# Side-chain replacements in a nanobody against CheX

A largely helical protein surface that mixes charged, polar and greasy side chains poses a problem of matching: a binder must cover the hydrocarbon while finding partners for the polar groups it buries. The chemotaxis protein CheX from *Cohnella* presented such a site to a 122-residue nanobody. All structures and outcomes here were computed, and no binding was measured.

Target sequence (possibly a single domain): MTTQHIDPFLESASSILGMFQFAPQIGESTKQEKPLTGKEIITVIGVTGHLRGQVYTGMSTDDALRIVSGMMGGASVTEFDDMALSAISELANMICGNAAIHLSQTGVTLDISPPTVITGSGIGVMASKMNMTSVPIHMDGMDGLEICLALEV

Starting nanobody: EVQLQASGGGLVQAGGSLRLSCAASGSENGRLTMAWYRQSPGKERELVAKSGTVRPYYADSVKGRFTISNDAAKNTVDLQMNSLKPEDTAVYYCNALVLAVGFFGSDNWDVWGQGTQVTVSS

Co-folded model of the target and the binder:
Amino acid sequence: MTTQHIDPFLESASSILGMFQFAPQIGESTKQEKPLTGKEIITVIGVTGHLRGQVYTGMSTDDALRIVSGMMGGASVTEFDDMALSAISELANMICGNAAIHLSQTGVTLDISPPTVITGSGIGVMASKMNMTSVPIHMDGMDGLEICLALEV
Amino acid sequence: EVQLQASGGGLVQAGGSLRLSCAASGSENGRLTMAWYRQSPGKERELVAKSGTVRPYYADSVKGRFTISNDAAKNTVDLQMNSLKPEDTAVYYCNALVLAVGFFGSDNWDVWGQGTQVTVSS
Repeated sequence: MTTQHIDPFLESASSILGMFQFAPQIGESTKQEKPLTGKEIITVIGVTGHLRGQVYTGMSTDDALRIVSGMMGGASVTEFDDMALSAISELANMICGNAAIHLSQTGVTLDISPPTVITGSGIGVMASKMNMTSVPIHMDGMDGLEICLALEV
Repeated sequence: EVQLQASGGGLVQAGGSLRLSCAASGSENGRLTMAWYRQSPGKERELVAKSGTVRPYYADSVKGRFTISNDAAKNTVDLQMNSLKPEDTAVYYCNALVLAVGFFGSDNWDVWGQGTQVTVSS
């Protein structure tokens, strides 16, 4: 069910991060009641159509800065400012947009919302009446990116 | 430009097997996700199998009978078709979905190979 539908998002994230010269490694899928624990930078994209729910990406501030640096060709990025916010927002949009294209090939048509970026510490994510599947994507020197798909039951 | 060369079609008796192969060549400025589609007379082209790093996708009608595999050293994707049925008769197309990332986003587009006829006789 939900695990089957997360695959295009994981493939998309892996492809995009690889093209920015990271070495992504997809970790184990888990059914999570408390996904994104310890993540300080969280993106949220709404999903409608054949599937209904949200897609989250989560990362620590340090990892977000390293990811933005890679997207900018290795430029030094030391603060999570408006430029870093915009880059992480675009990353989420690219991951979900590309995943939606892959899903459409299988007959699953989705619309996605613009991304919302949430920053903070101790952020808890709970989605009542949804099945949540979470998968970490690790990269050398980083805990990396957590992808969470929350779908209505 | 990415170009796809498909081969391996033909005529086979029901219950038989065929292996289709697709080789990708040309300059790539992106990442390829390769797939096999088919089109029967009077029907829309349909996805049969799609390769993937996480796991491959198969249409319900072919699960357990068809296997997609890729060989990165040869830059090929193959479709092993076992237990063939007359309903599998179609023109089979290799597809590559190209992903490119840029400064302000990404782009996706399809590249199609020439079709190869598979005919399964009763």

Numbering ran sequentially along each chain, without an antibody scheme. In the starting model, the nanobody's CDR2 loop met target Asp7, Leu10 and Glu11, while CDR3 lay against target Ile16, Met19, Phe20, Met94, Asn98 and Ile101. CDR1 touched target Ser15 and Met19, and residues from all three loops and the framework gathered around target His102, Gln105 and Thr106. Each round altered the reference, meaning the best design so far, which was initially the starting nanobody.

## Round 1: G30R

G30R in CDR1 made predicted binding much weaker. Binder Gly30 had only grazed target Met19, and the arginine variant could not be placed with confidence. The loop may have needed glycine's small size or backbone freedom.

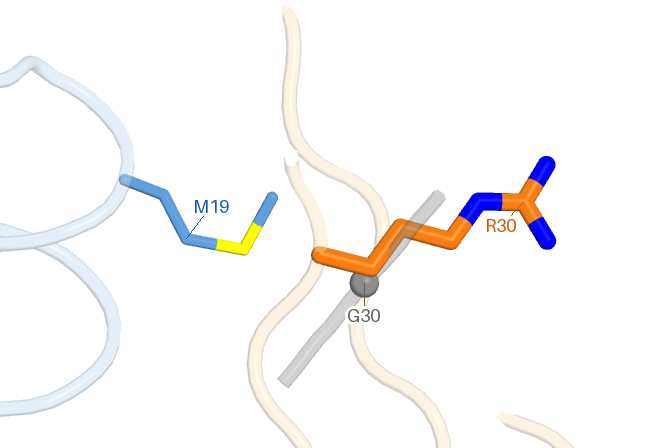
G30R beside target Met19, with the old side chain gray, the new one orange and target residues blue. Dashes in these pictures mark polar contacts in a single prediction; some don't hold up in repeat predictions, and the text doesn't count them.

## Round 2: G30D and L99W

Together, G30D in CDR1 and L99W in CDR3 greatly underperformed in silico. Binder Gly30 had bordered target Met19, while Leu99 had rested against target Ser15, Met19 and Asn98. No reliable pose emerged, and the effects of the added charge and the bulky ring could not be separated.

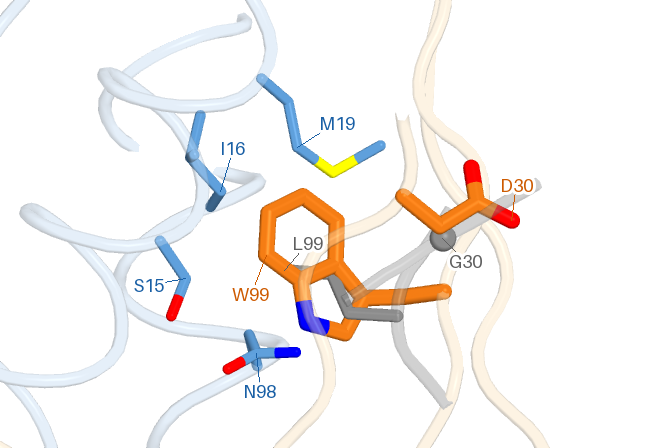
G30D and L99W with target Ser15, Ile16, Met19 and Asn98.

## Round 3: G52P

With G52P in CDR2, the design was far inferior by the score. Binder Gly52 had made marginal contact with target Glu11, and the variant's placement was uncertain. Proline restricts the backbone and may have distorted the adjoining stretch that hydrogen-bonded to Glu11.

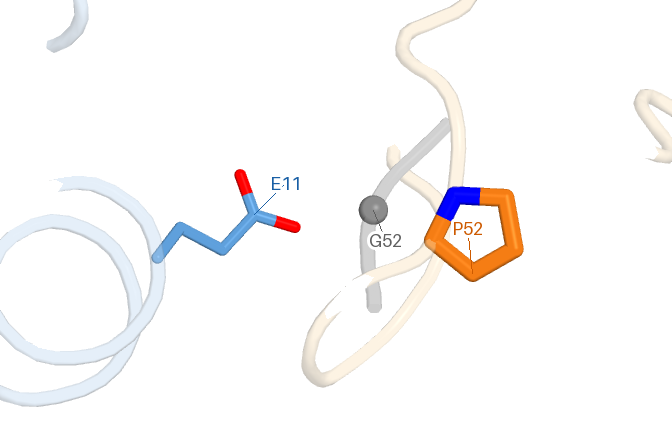
G52P beside target Glu11.

## Round 4: L99K

L99K sharply reduced predicted binding. Leucine's packing on target Ser15, Met19 and Asn98 gave way to an unresolved binding mode. None of these neighbours could offset lysine's charge, which plausibly made it costly to bury.

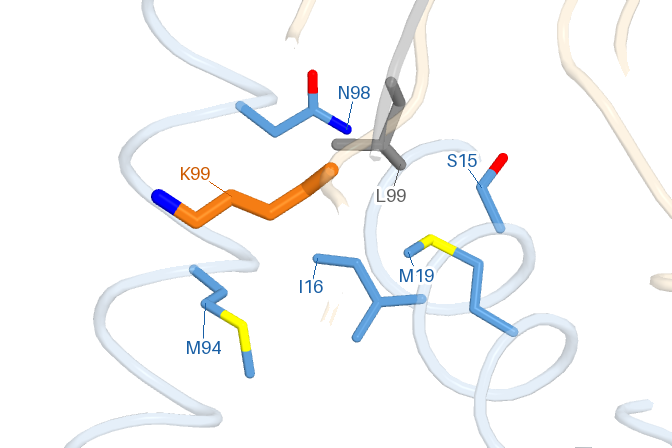
L99K with target Ser15, Ile16, Met19, Met94 and Asn98.

## Round 5: L97D

Predicted binding was much weaker after L97D in CDR3. Binder Leu97 had covered target Ile101 and His102, whereas the variant found no dependable pose. A short carboxylate was probably a poor substitute for hydrocarbon against an isoleucine.

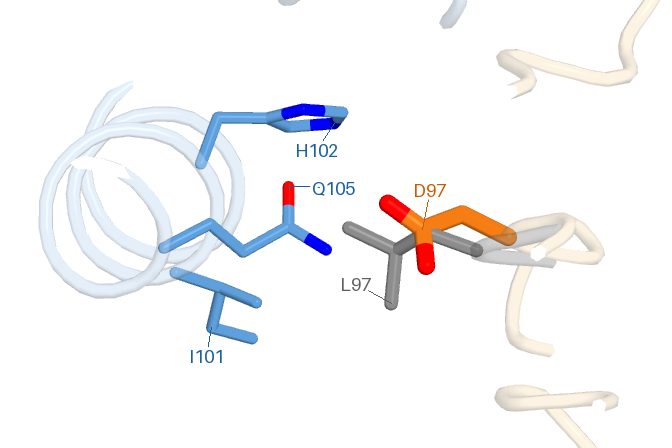
L97D laid onto the earlier design's pose, with target Ile101, His102 and Gln105.

## Round 6: A100G

The CDR3 replacement A100G underperformed by a wide margin in silico. Binder Ala100 had merely brushed target Met19, yet the variant had no convincing pose. So small a contact hardly explained the loss; glycine may have loosened the loop.

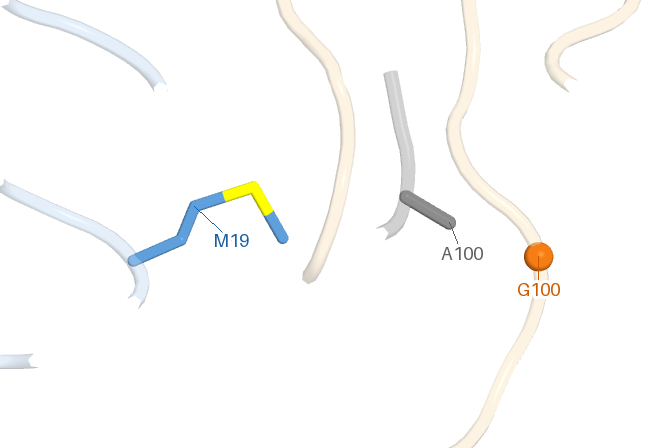
A100G laid onto the earlier design's pose, with target Met19.

## Round 7: L99M

L99M proved far inferior by the score. Methionine kept leucine's contacts with target Met19 and Asn98 and exchanged Ser15 for Ile16. This modest shift left the size of the loss unexplained, although leucine's branched shape may have fitted better than a flexible, linear chain.

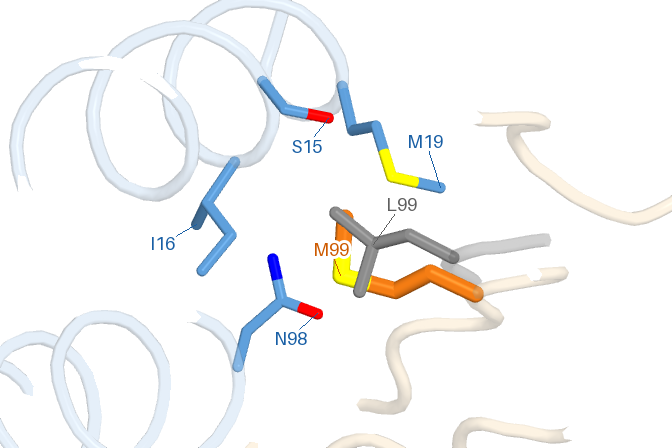
L99M with target Ser15, Ile16, Met19 and Asn98.

## Round 8: K50L and R55Q

The CDR2 pair K50L and R55Q greatly reduced predicted binding. Binder Lys50 had hydrogen-bonded to target Gln105 and His102, including the latter's backbone, and Arg55 had formed a salt bridge with target Asp7. No trustworthy pose remained. Leucine's side chain cannot donate hydrogen bonds and glutamine lacks a charge, so either could have contributed.

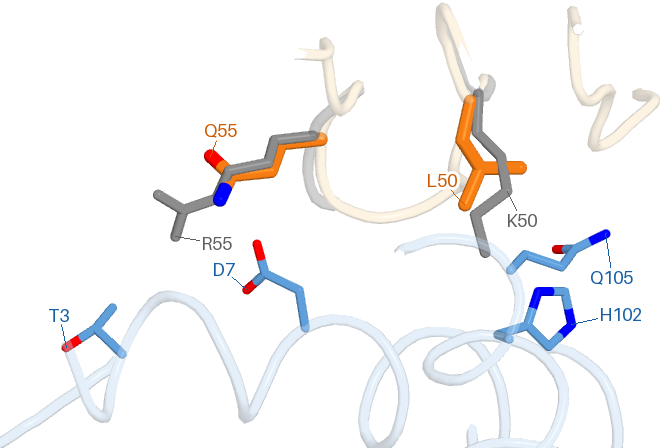
K50L and R55Q laid onto the earlier design's pose, with target Thr3, Asp7, His102 and Gln105.

## Round 9: R55F

R55F alone gave far weaker predicted binding. Arginine had both packed and paired its charge with target Asp7, while the phenylalanine variant could not be positioned reliably. An aromatic ring offered bulk without charge, suggesting that the salt bridge mattered.

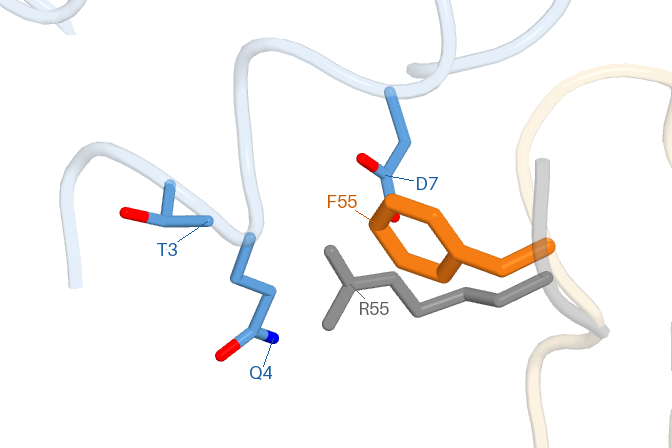
R55F laid onto the earlier design's pose, with target Thr3, Gln4 and Asp7.

## Round 10: L99R and G105A

Combining L99R and G105A in CDR3 produced a design much inferior by the score, with an uncertain pose. Binder Leu99 had contacted target Ser15, Met19 and Asn98, and Gly105 had skimmed target Glu90 and Met94. The result echoed L99K, but neither replacement was isolated. After this round the starting nanobody was still the reference.

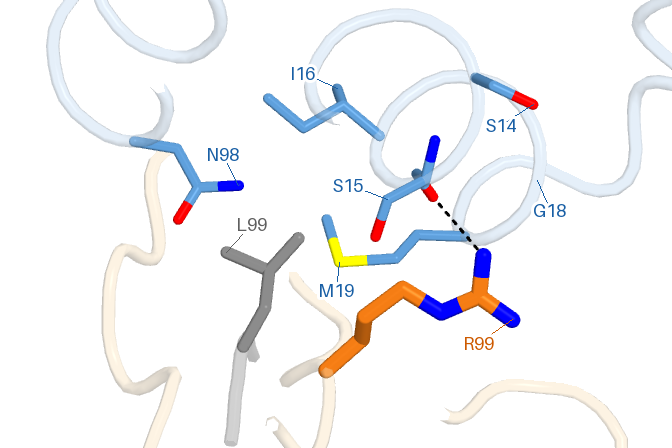
L99R with target Ser14, Ser15, Ile16, Gly18, Met19 and Asn98.

## Round 11: N29G and R31H

N29G and R31H in CDR1 improved predicted binding, and the pair became part of the reference. Binder Asn29 had scarcely reached target Met19, and glycine made no steady contact. His31 retained arginine's packing on target Ser15 and Met19 and added a hydrogen bond to Ser15. The compact imidazole may have suited that hydroxyl, or glycine may have relaxed the loop; their shares of the gain were unknown.

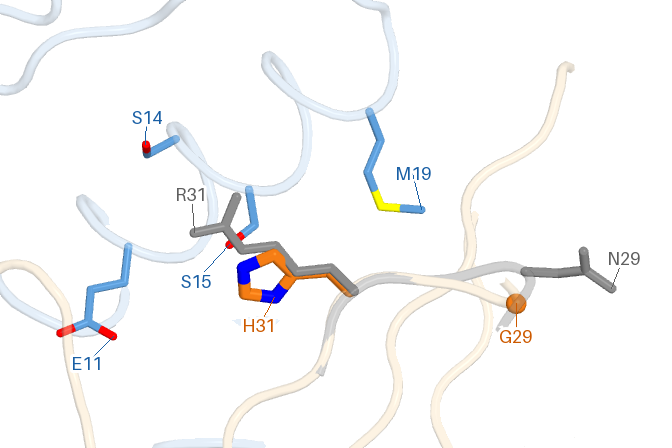
N29G and R31H with target Glu11, Ser14, Ser15 and Met19.

## Round 12: G102S

G102S in CDR3 outperformed the new reference in silico and was carried forward. Glycine had lightly touched target Phe20, and serine did little more, also grazing Met94. Nearby, however, binder Val101 gained packing on target Met94, and binder Phe103 on target Met71 and Ala87. Serine may therefore have acted indirectly, favoring a loop shape that brought hydrophobic neighbours onto the target.

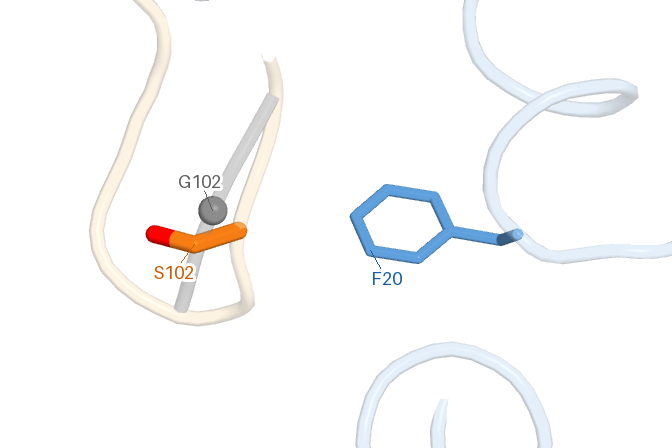
G102S beside target Phe20.

## Round 13: T53E

Predicted binding was stronger with T53E in CDR2, which was also retained. Binder Thr53, hydrogen-bonded to target Glu11 at the start, had only faint contact with it in the current reference. Glu53 made a backbone hydrogen bond to Glu11, packed on target Glu11 and Ile26, and hydrogen-bonded to target Ser14. Its greater reach apparently outweighed any repulsion between the two glutamates.

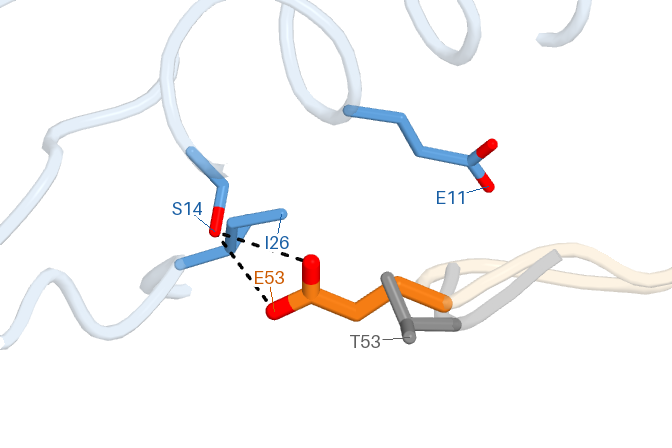
T53E with target Glu11, Ser14 and Ile26.

## Round 14: L99A

L99A reduced predicted binding and was not kept. Leucine had packed on target Met19 and Asn98, which alanine hardly reached. Binder His31 also lost its hydrogen bond to target Ser15, binder Lys50 its packing on target Gln105, and binder Glu53 its packing on target Ile26. Leucine thus seemed to help seat all three loops.

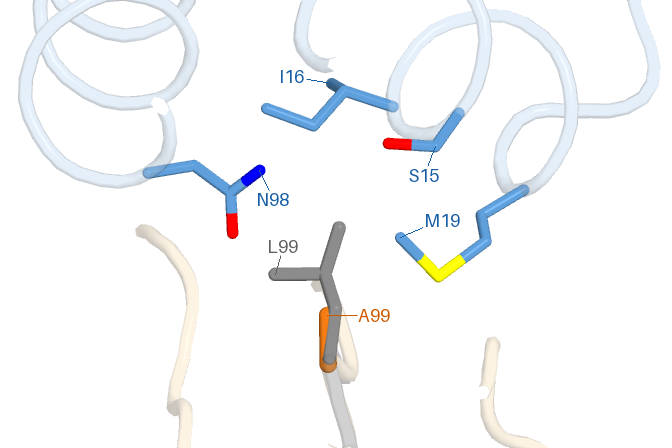
L99A with target Ser15, Ile16, Met19 and Asn98.

## Round 15: V54K

V54K in CDR2 underperformed in silico, leaving the reference unchanged. Lysine preserved valine's packing on target Asp7 and Glu11 and the backbone hydrogen bond to Glu11, but lost target Leu10. Binder Glu53 also slipped off target Ile26. Despite two acidic neighbours, no salt bridge appeared, so the charge seemingly brought little to repay the lost hydrophobic contact.

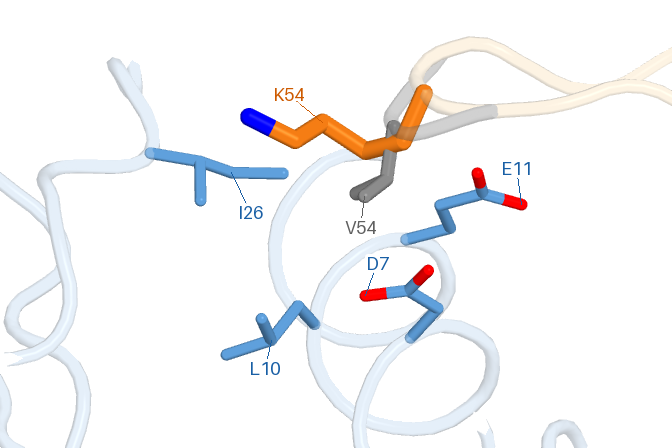
V54K with target Asp7, Leu10, Glu11 and Ile26.

## The final design and the preferences of CheX

The best design carried N29G, R31H, T53E and G102S. Its predicted binding was much stronger than that of the starting nanobody, and its interface was modelled with confidence.

Final nanobody: EVQLQASGGGLVQAGGSLRLSCAASGSEGGHLTMAWYRQSPGKERELVAKSGEVRPYYADSVKGRFTISNDAAKNTVDLQMNSLKPEDTAVYYCNALVLAVSFFGSDNWDVWGQGTQVTVSS

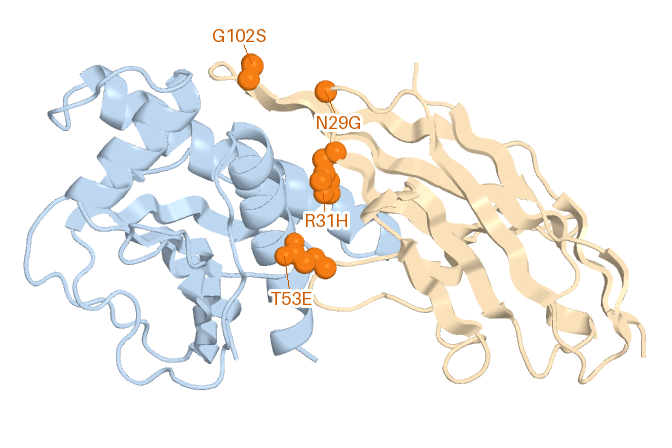
The whole final complex, with the target pale blue, the binder pale orange and side chains differing from the start as orange spheres.

The predictions favored compact hydrophobic side chains at three binder positions: Leu99 against target Met19 and Asn98, Leu97 against Ile101 and His102, and Val54 against Leu10. Position 99 looked especially selective, since even methionine fared poorly. Binder Val101 and Phe103, never replaced themselves, extended this cover over the target's methionine-rich patch, apparently helped by Ser102.

Among polar groups, the predictions favored a positive charge at binder position 55 for target Asp7, a long hydrogen-bond acceptor at 53 for target Ser14, and His31, tested only alongside Gly29, for target Ser15. Binder Lys50, Tyr37 and Asn108 supplied further hydrogen bonds around target Asn98, His102 and Gln105, though their individual worth was not established.

The models argued against charges in place of the binder's hydrophobic contacts, against shrinking Leu99, and against the replacements tried at Gly30, Gly52 and Ala100, small residues that hardly touched CheX but may have maintained the shape of the loops.